Redesigning a minibinder against a CheW-like protein

The target was a CheW-like domain-containing protein from Oxalobacteraceae, possibly just one domain of it. Its binding site consisted mostly of strands and loops, and the binder was a three-helix minibinder of 74 residues.

Target sequence: MTSAAGDGKEREESGRRDPAARRTRLRLYQEQLLEKMQAARTGAGGNAGQLGLAIGATRYLVDLLEVGEIVSPAPLTVVPLTQPWYLGLANVRGSLLGVIDLARYLGEEASPDGPATPRLVVFAPHLGFNCALLASNVHGLRQAGAMERVGDVLRDADGNTWTPLSLAELVREERFLRVAG

Starting binder: SRRRRLRRELEALRRVAEELLEIFGDEGGEEVEMLRRMLEDAYYIARNGDPEERREFEREFVELLIEFIQRRRR

The predicted pose of the binder on its target:
């Protein structure tokens, strides 16, 4: 039984022209991804894998155990006198989350030219921070162990490069903790 | 003006604090009480603080708000 949609076939262009249909497909994708993440976390041997995501032009791999949930962006409330990379507060189902612009935090210019499907990638609760990354795209589950290490990045079978990102290390950085500006 | 901008920033911080208390005020505890105390101080500083005192208070207030938001258990 094949479940994979072929790569290189025509894309569904109606989704881009109809915002409501696009939002419905995105919601369904989020639900499926959450189901896959849960299954990976409970699978035999505890092989969680990584979440692939794009922030600006850079692709990152985040340990799935560091990710709580992935949701559509919500309007942001700006908090004055905070660092430029602290975009503000998003209300997600009654919880207030600090939304982080990682590209700006890292000093990278991250302006994607093409279409993006933005997402909030919420930190797992055990990290102890109510934060989320604003991702340009979420690319689904990956296995870093199946990739070739090339210097400081990983390369997958399709030739894409991925940068490992530890949210546990991020929340321990002094710069990250000094949000007030 | 610079003075008007500083007044608007303090007012915005107060509104964030008020929203947090609306959501979490019934939980009680030292963090909630400290937030209430800082909000009271914000009103005092808004009426009585010179620009230097206001800027110093705002930096402390922002840090408290951010720590409250980031660390608040759900």

None of these binders was made or assayed, so every structure and binding effect here is a prediction. Each design was built from the incumbent, meaning the best design up to that point, and compared with it.

The first design swapped binder Glu9 to Tyr and Ile23 to Met, both in helix 1. Glu9 had rested against target Pro80 and Leu81, and Ile23 against target Leu96. The pair ranked far lower and was dropped. No reliable binding arrangement emerged; the ring may have crowded the Pro80 loop, but the methionine could also have contributed.

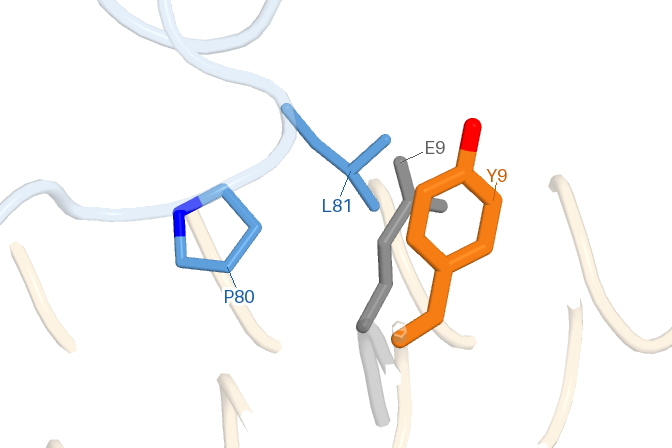
Binder Glu9 to Tyr beside target Pro80 and Leu81, with the old side chain gray, the new one orange and target residues blue. In every panel, a dashed line is a polar contact in that particular model; the discussion ignores those that don't recur across predictions.

Next came binder Val16 to Ala in helix 1 and Glu58 to Tyr in helix 3. Val16 had grazed target Leu89, while Glu58 lay against target Leu81. Together they were predicted to impair binding severely, leaving the binder's placement uncertain. Lost nonpolar surface at 16 and added bulk at 58 were both plausible causes.

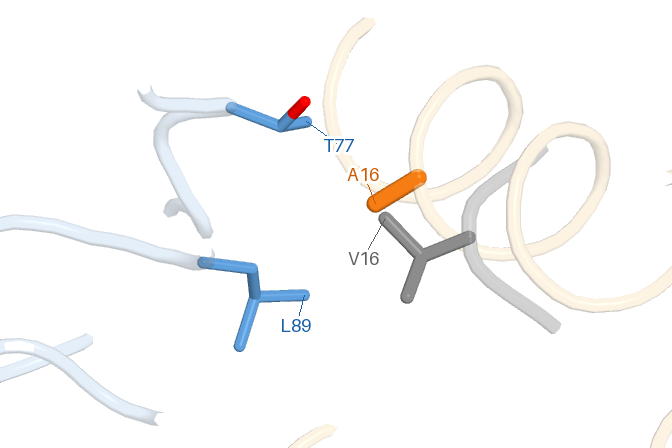
Binder Val16 to Ala, with target Thr77 and Leu89.

Binder Glu9 to Trp, beside target Pro80 and Leu81, was paired with Ile69 to Lys in helix 3. Ile69 had contacted target Leu89 and made a backbone hydrogen bond to target Asn130. This design ranked far lower, with no convincing complex. Burying a charge against leucine is usually costly, though the large indole at 9 was another suspect.

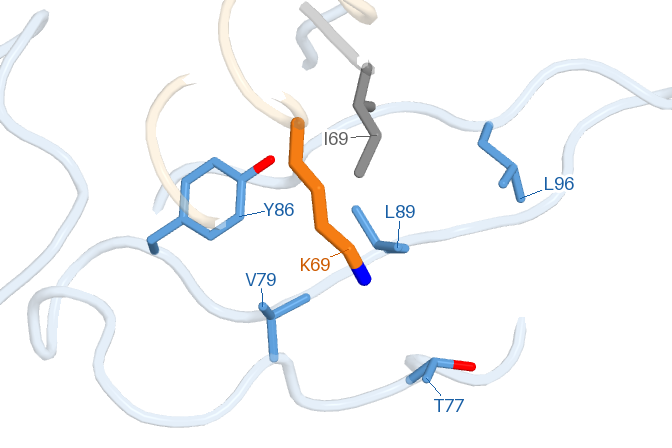
Binder Ile69 to Lys laid onto the earlier pose, among target Thr77, Val79, Tyr86, Leu89 and Leu96.

Another design combined binder Glu9 to Pro with Leu13 to Ile, one helical turn apart. Both old residues had touched target Pro80, and Glu9 also Leu81. The swaps were predicted to be harmless but no real help, so the incumbent stayed. Binder Pro9 met Leu81 and Ile13 met Pro80, suggesting that the loop remained adequately covered without an acid at 9.

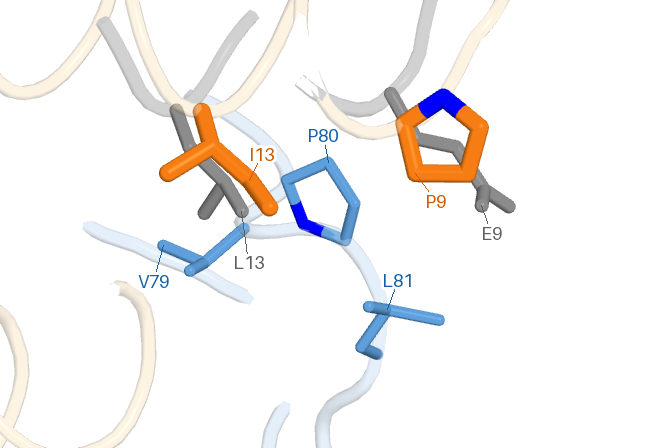
Binder Leu13 to Ile and Glu9 to Pro, near target Val79, Pro80 and Leu81.

Binder Glu9 to Asp and Ile69 to Val each removed one carbon, the former at target Pro80 and Leu81, the latter at target Leu89. The design ranked higher and became the incumbent. The binder shifted: Asp9 and Val69 kept the old contacts, Val69 also reached target Leu96, and binder Arg71 gained a hydrogen bond to the backbone of target Gly128. Shorter side chains may have let the helices settle better, although neither swap was tested alone.

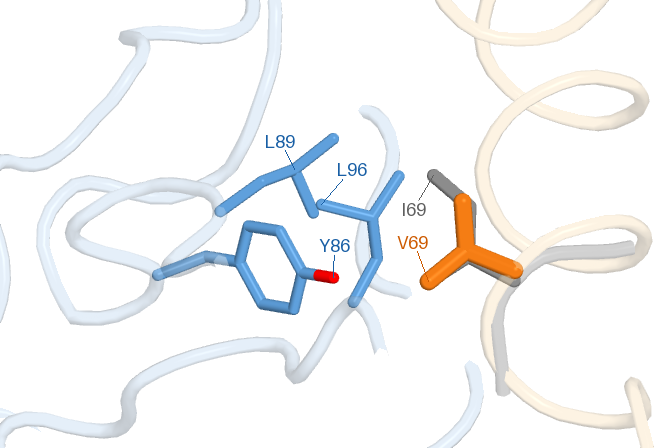
Binder Ile69 to Val, with target Tyr86, Leu89 and Leu96.

On that background, binder Glu40 to Val changed a helix 2 residue with no lasting target contact. The rank was essentially unchanged, and the swap was not kept. Valine found no steady partner either, as expected for a position outside the interface.

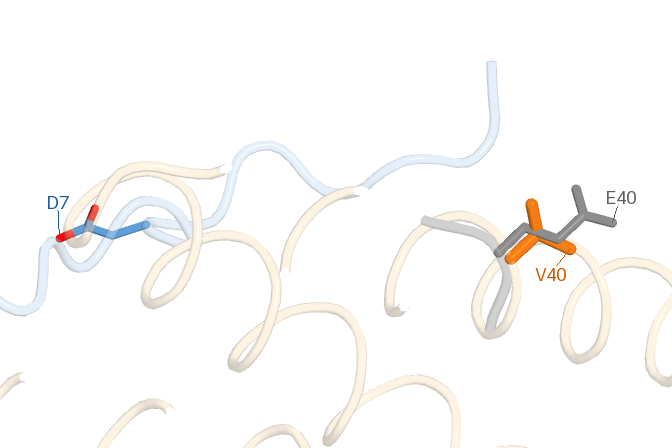
Binder Glu40 to Val, with target Asp7.

Binder Phe57 to Leu and Glu60 to Leu altered two helix 3 residues, neither of which had consistently touched the target. They were predicted to be very harmful, and the binder could no longer be placed reliably. The contacts did not explain this; Phe57 might have been supporting the binder's own fold.

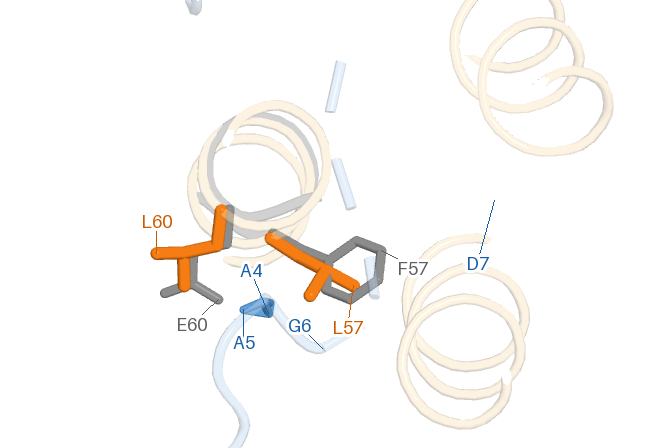
Binder Glu60 to Leu and Phe57 to Leu laid onto the earlier pose, with target Ala4, Ala5, Gly6 and Asp7.

The following design joined binder Met38 to Ile with Arg72 to Asp. Met38, in helix 2, had no regular target partner, whereas Arg72, just past helix 3, made a backbone hydrogen bond to target Asn130. It ranked far below the incumbent and gave no trustworthy complex. A backbone bond does not require arginine, but reversing the charge could have disturbed the tail, or the branched isoleucine could have strained the bundle.

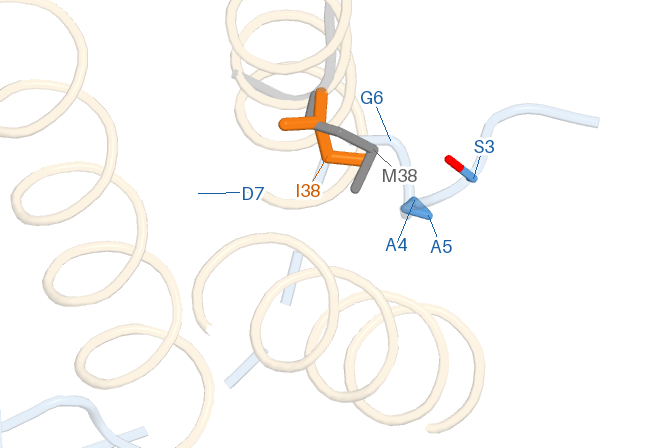
Binder Met38 to Ile laid onto the earlier pose, with target Ser3 through Asp7.

Two binder rings were then changed, Phe24 to Leu and Phe61 to His. Phe24, in helix 1, had brushed target Leu96, and Phe61, in helix 3, had no persistent target contact. Predicted binding was badly impaired, with no settled docking position. So little direct contact was at stake that poorer packing within the binder seemed a possible cause.

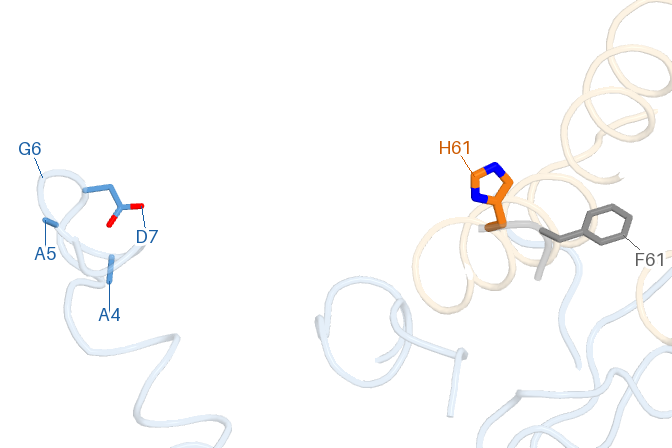
Binder Phe61 to His, with target Ala4, Ala5, Gly6 and Asp7.

Binder Leu20 to Phe enlarged a helix 1 residue that only just reached target Leu96. This one ranked lower. The ring's contact with Leu96 was still marginal, and the hydrogen bond from binder Arg71 to target Gly128 disappeared. The added bulk perhaps nudged the binder without covering any more of the target.

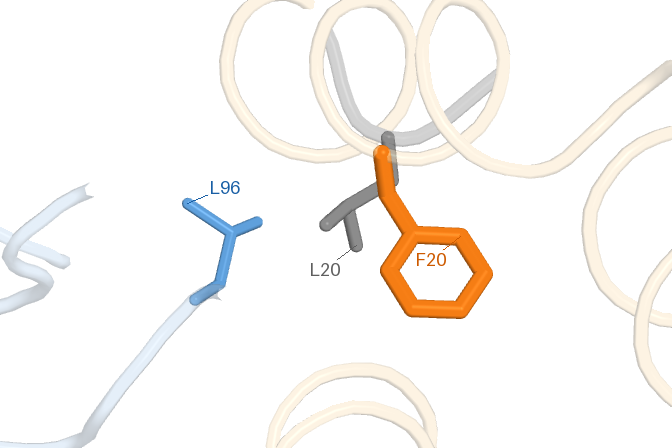
Binder Leu20 to Phe beside target Leu96.

Binder Glu58 to Lys reversed the charge of a residue lying against target Leu81. By itself, the swap was predicted to be very harmful, and no dependable pose remained. Lysine may have upset the local charge balance, including that with the binder's many arginines, or its long side chain may have fitted poorly.

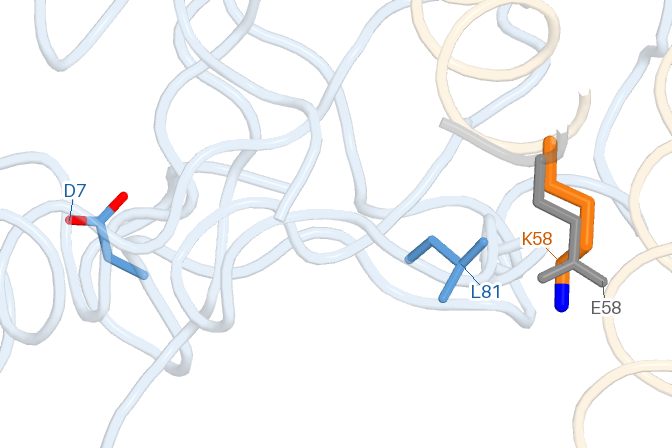
Binder Glu58 to Lys, with target Asp7 and Leu81.

Binder Asp9 to Gly came with Phe57 to Ala. Asp9 had sat against target Pro80 and Leu81, while Phe57 had no stable contact across the interface. The result ranked far lower and lacked a credible binding mode. Glycine can loosen a helix and removing a ring can leave a cavity. Both designs that replaced Phe57 fared badly, but neither isolated it.

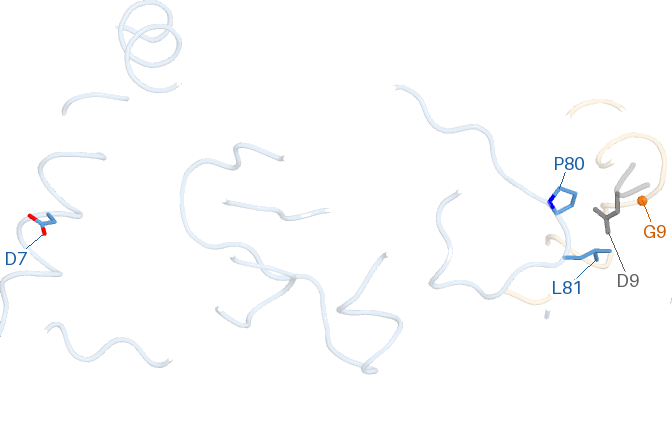
Binder Asp9 to Gly, with target Asp7, Pro80 and Leu81.

Binder Glu58 to Lys, at target Leu81, returned alongside Arg71 to Glu. Arg71, at the end of helix 3, had leaned on target Phe129 and hydrogen-bonded to the Gly128 backbone. The combination was predicted to impair binding greatly, and its placement was unresolved. Glutamate cannot donate that hydrogen bond, but Lys58 alone had already been enough for a large drop.

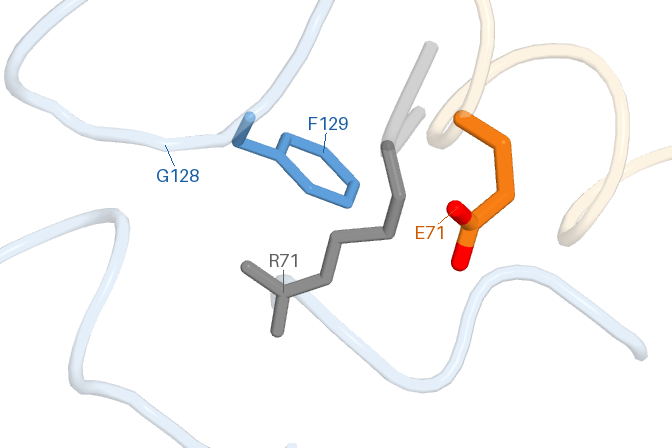
Binder Arg71 to Glu beside target Gly128 and Phe129.

The next swaps were binder Val16 to Ile and Arg71 to Lys. Val16 had been skimming target Thr77, Val78 and Leu89, and Arg71 still engaged target Gly128 and Phe129. Ranking higher, this design took over as incumbent. In a shifted pose, Ile16 sat firmly against target Thr77 and Val79. Lys71 kept Phe129 but lost the Gly128 bond, while binder Arg74 gained a hydrogen bond to target Asn130. The extra carbon at 16 plausibly filled a gap, though the new tail contact may have mattered too.

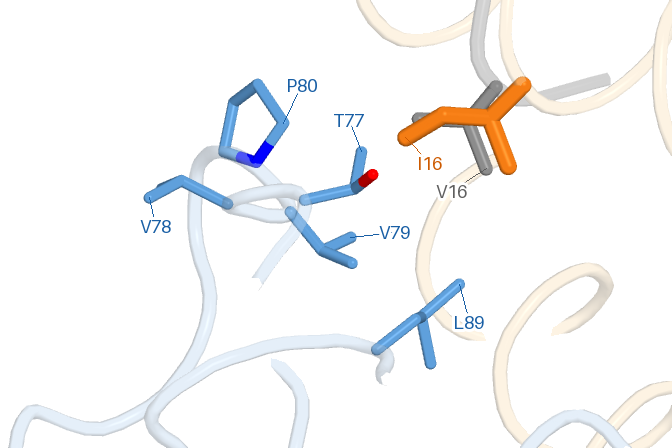
Binder Val16 to Ile, among target Thr77, Val78, Val79, Pro80 and Leu89.

Binder Asp9 to Tyr was then tried alone, at a position now touching target Pro80. It ranked far lower, with no well-defined complex. All three designs with an aromatic residue at 9 had now fallen sharply, and this one isolated the swap. Since Glu, Asp and Pro were accommodated, the likely problem was too little room for a large ring.

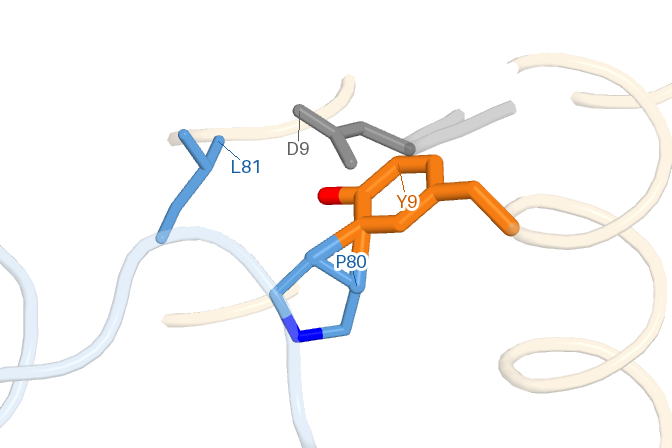
Binder Asp9 to Tyr beside target Pro80 and Leu81.

Binder Leu13 to Phe and Phe24 to Tyr followed. Leu13 had rested on target Pro80, and Phe24 had made glancing contact with target Leu96. The pair was predicted to improve binding and was carried forward. Phe13 covered both Pro80 and Leu81, and Tyr24 hydrogen-bonded to the Leu96 backbone, presumably through its new hydroxyl. Binder Glu19, Leu20 and Ile23 also closed around Leu96. In exchange, binder Glu58 eased off Leu81, Val69 off Leu96, and Gln70 gave up a backbone hydrogen bond to target Asn130. A closer fit along helix 1 apparently outweighed those losses in helix 3, though the credit could not be divided between the swaps.

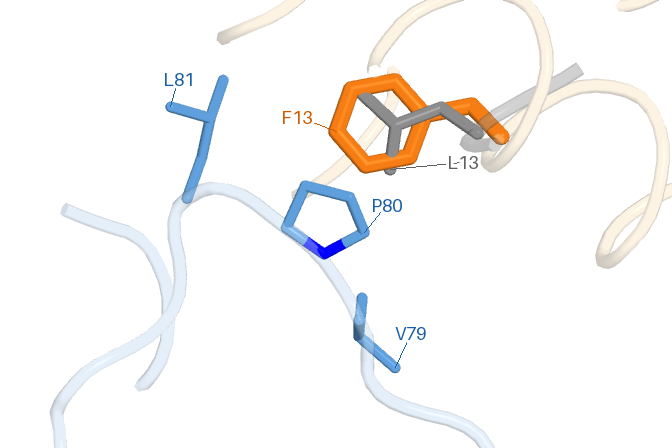
Binder Leu13 to Phe, with target Val79, Pro80 and Leu81.

Binder Glu58 to Ala trimmed a side chain that by now scarcely reached target Leu81. The swap was predicted to be helpful and was kept. Ala58 touched Leu81 just as lightly, so the contacts offered no explanation. Alanine favors helices and may have avoided the cost of holding a charge near leucine. The result also suggested that the earlier trouble with Lys58 came from adding lysine more than from losing the acid, although the background had changed.

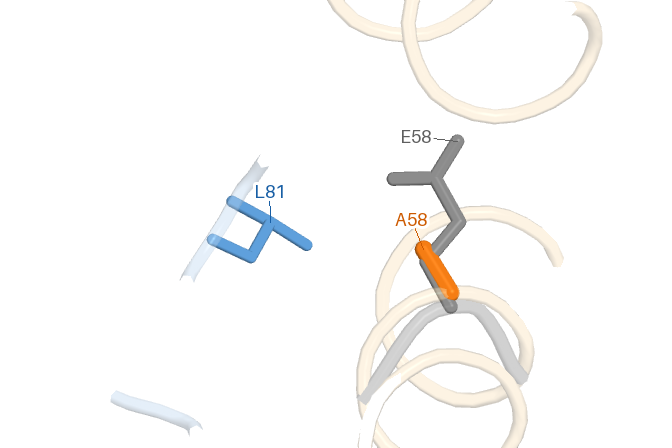
Binder Glu58 to Ala beside target Leu81.

That last design was the best overall, ranking far higher than the start, with a confidently predicted interface. It differed from the starting binder in carrying Asp9, Phe13, Ile16, Tyr24, Ala58, Val69 and Lys71.

Final binder: SRRRRLRRDLEAFRRIAEELLEIYGDEGGEEVEMLRRMLEDAYYIARNGDPEERREFAREFVELLIEFVQKRRR

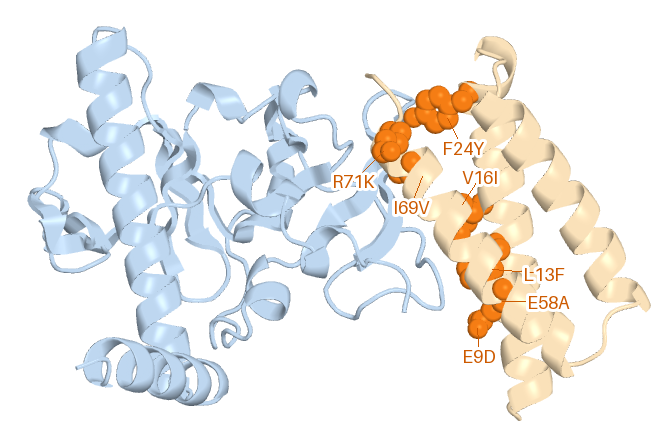
The whole final complex, with the target pale blue, the binder pale orange and side chains that differ from the start as orange spheres.

Taken together, the predictions favored a largely nonpolar face formed by helices 1 and 3, supported by hydrogen bonds to the target's backbone. Along binder helix 1, that meant a compact residue such as Asp9, with Ala12, at target Pro80; an aromatic Phe13 over target Pro80 and Leu81; and a branched Ile16 against target Thr77 and Val79. Binder Glu19, Leu20 and Ile23 surrounded target Leu96, with Tyr24 bonding to its backbone. Most of the retained swaps arrived in pairs, so their individual value remained an inference.

Along binder helix 3, the favored design had a small Ala58 and aliphatic residues on the target's nonpolar patches: Val62 on Leu81, Ile66 on Thr82, Tyr86 and Val179, and Val69 on Leu89 and Leu97. Target Asn130 was the polar anchor, hydrogen-bonding to binder Val69, Gln70 and Arg74. Gln70 also lay against target Phe129, and Arg74 reached target Val122 and the Phe123 backbone.

The predictions most directly disfavored tyrosine at binder position 9, lysine at 58 and, less severely, phenylalanine at 20. On the weaker evidence of paired swaps, they also argued against tryptophan at 9, lysine at 69, aspartate at 72, and replacing the binder's Phe57 or Phe61, even though neither ring steadily touched the target.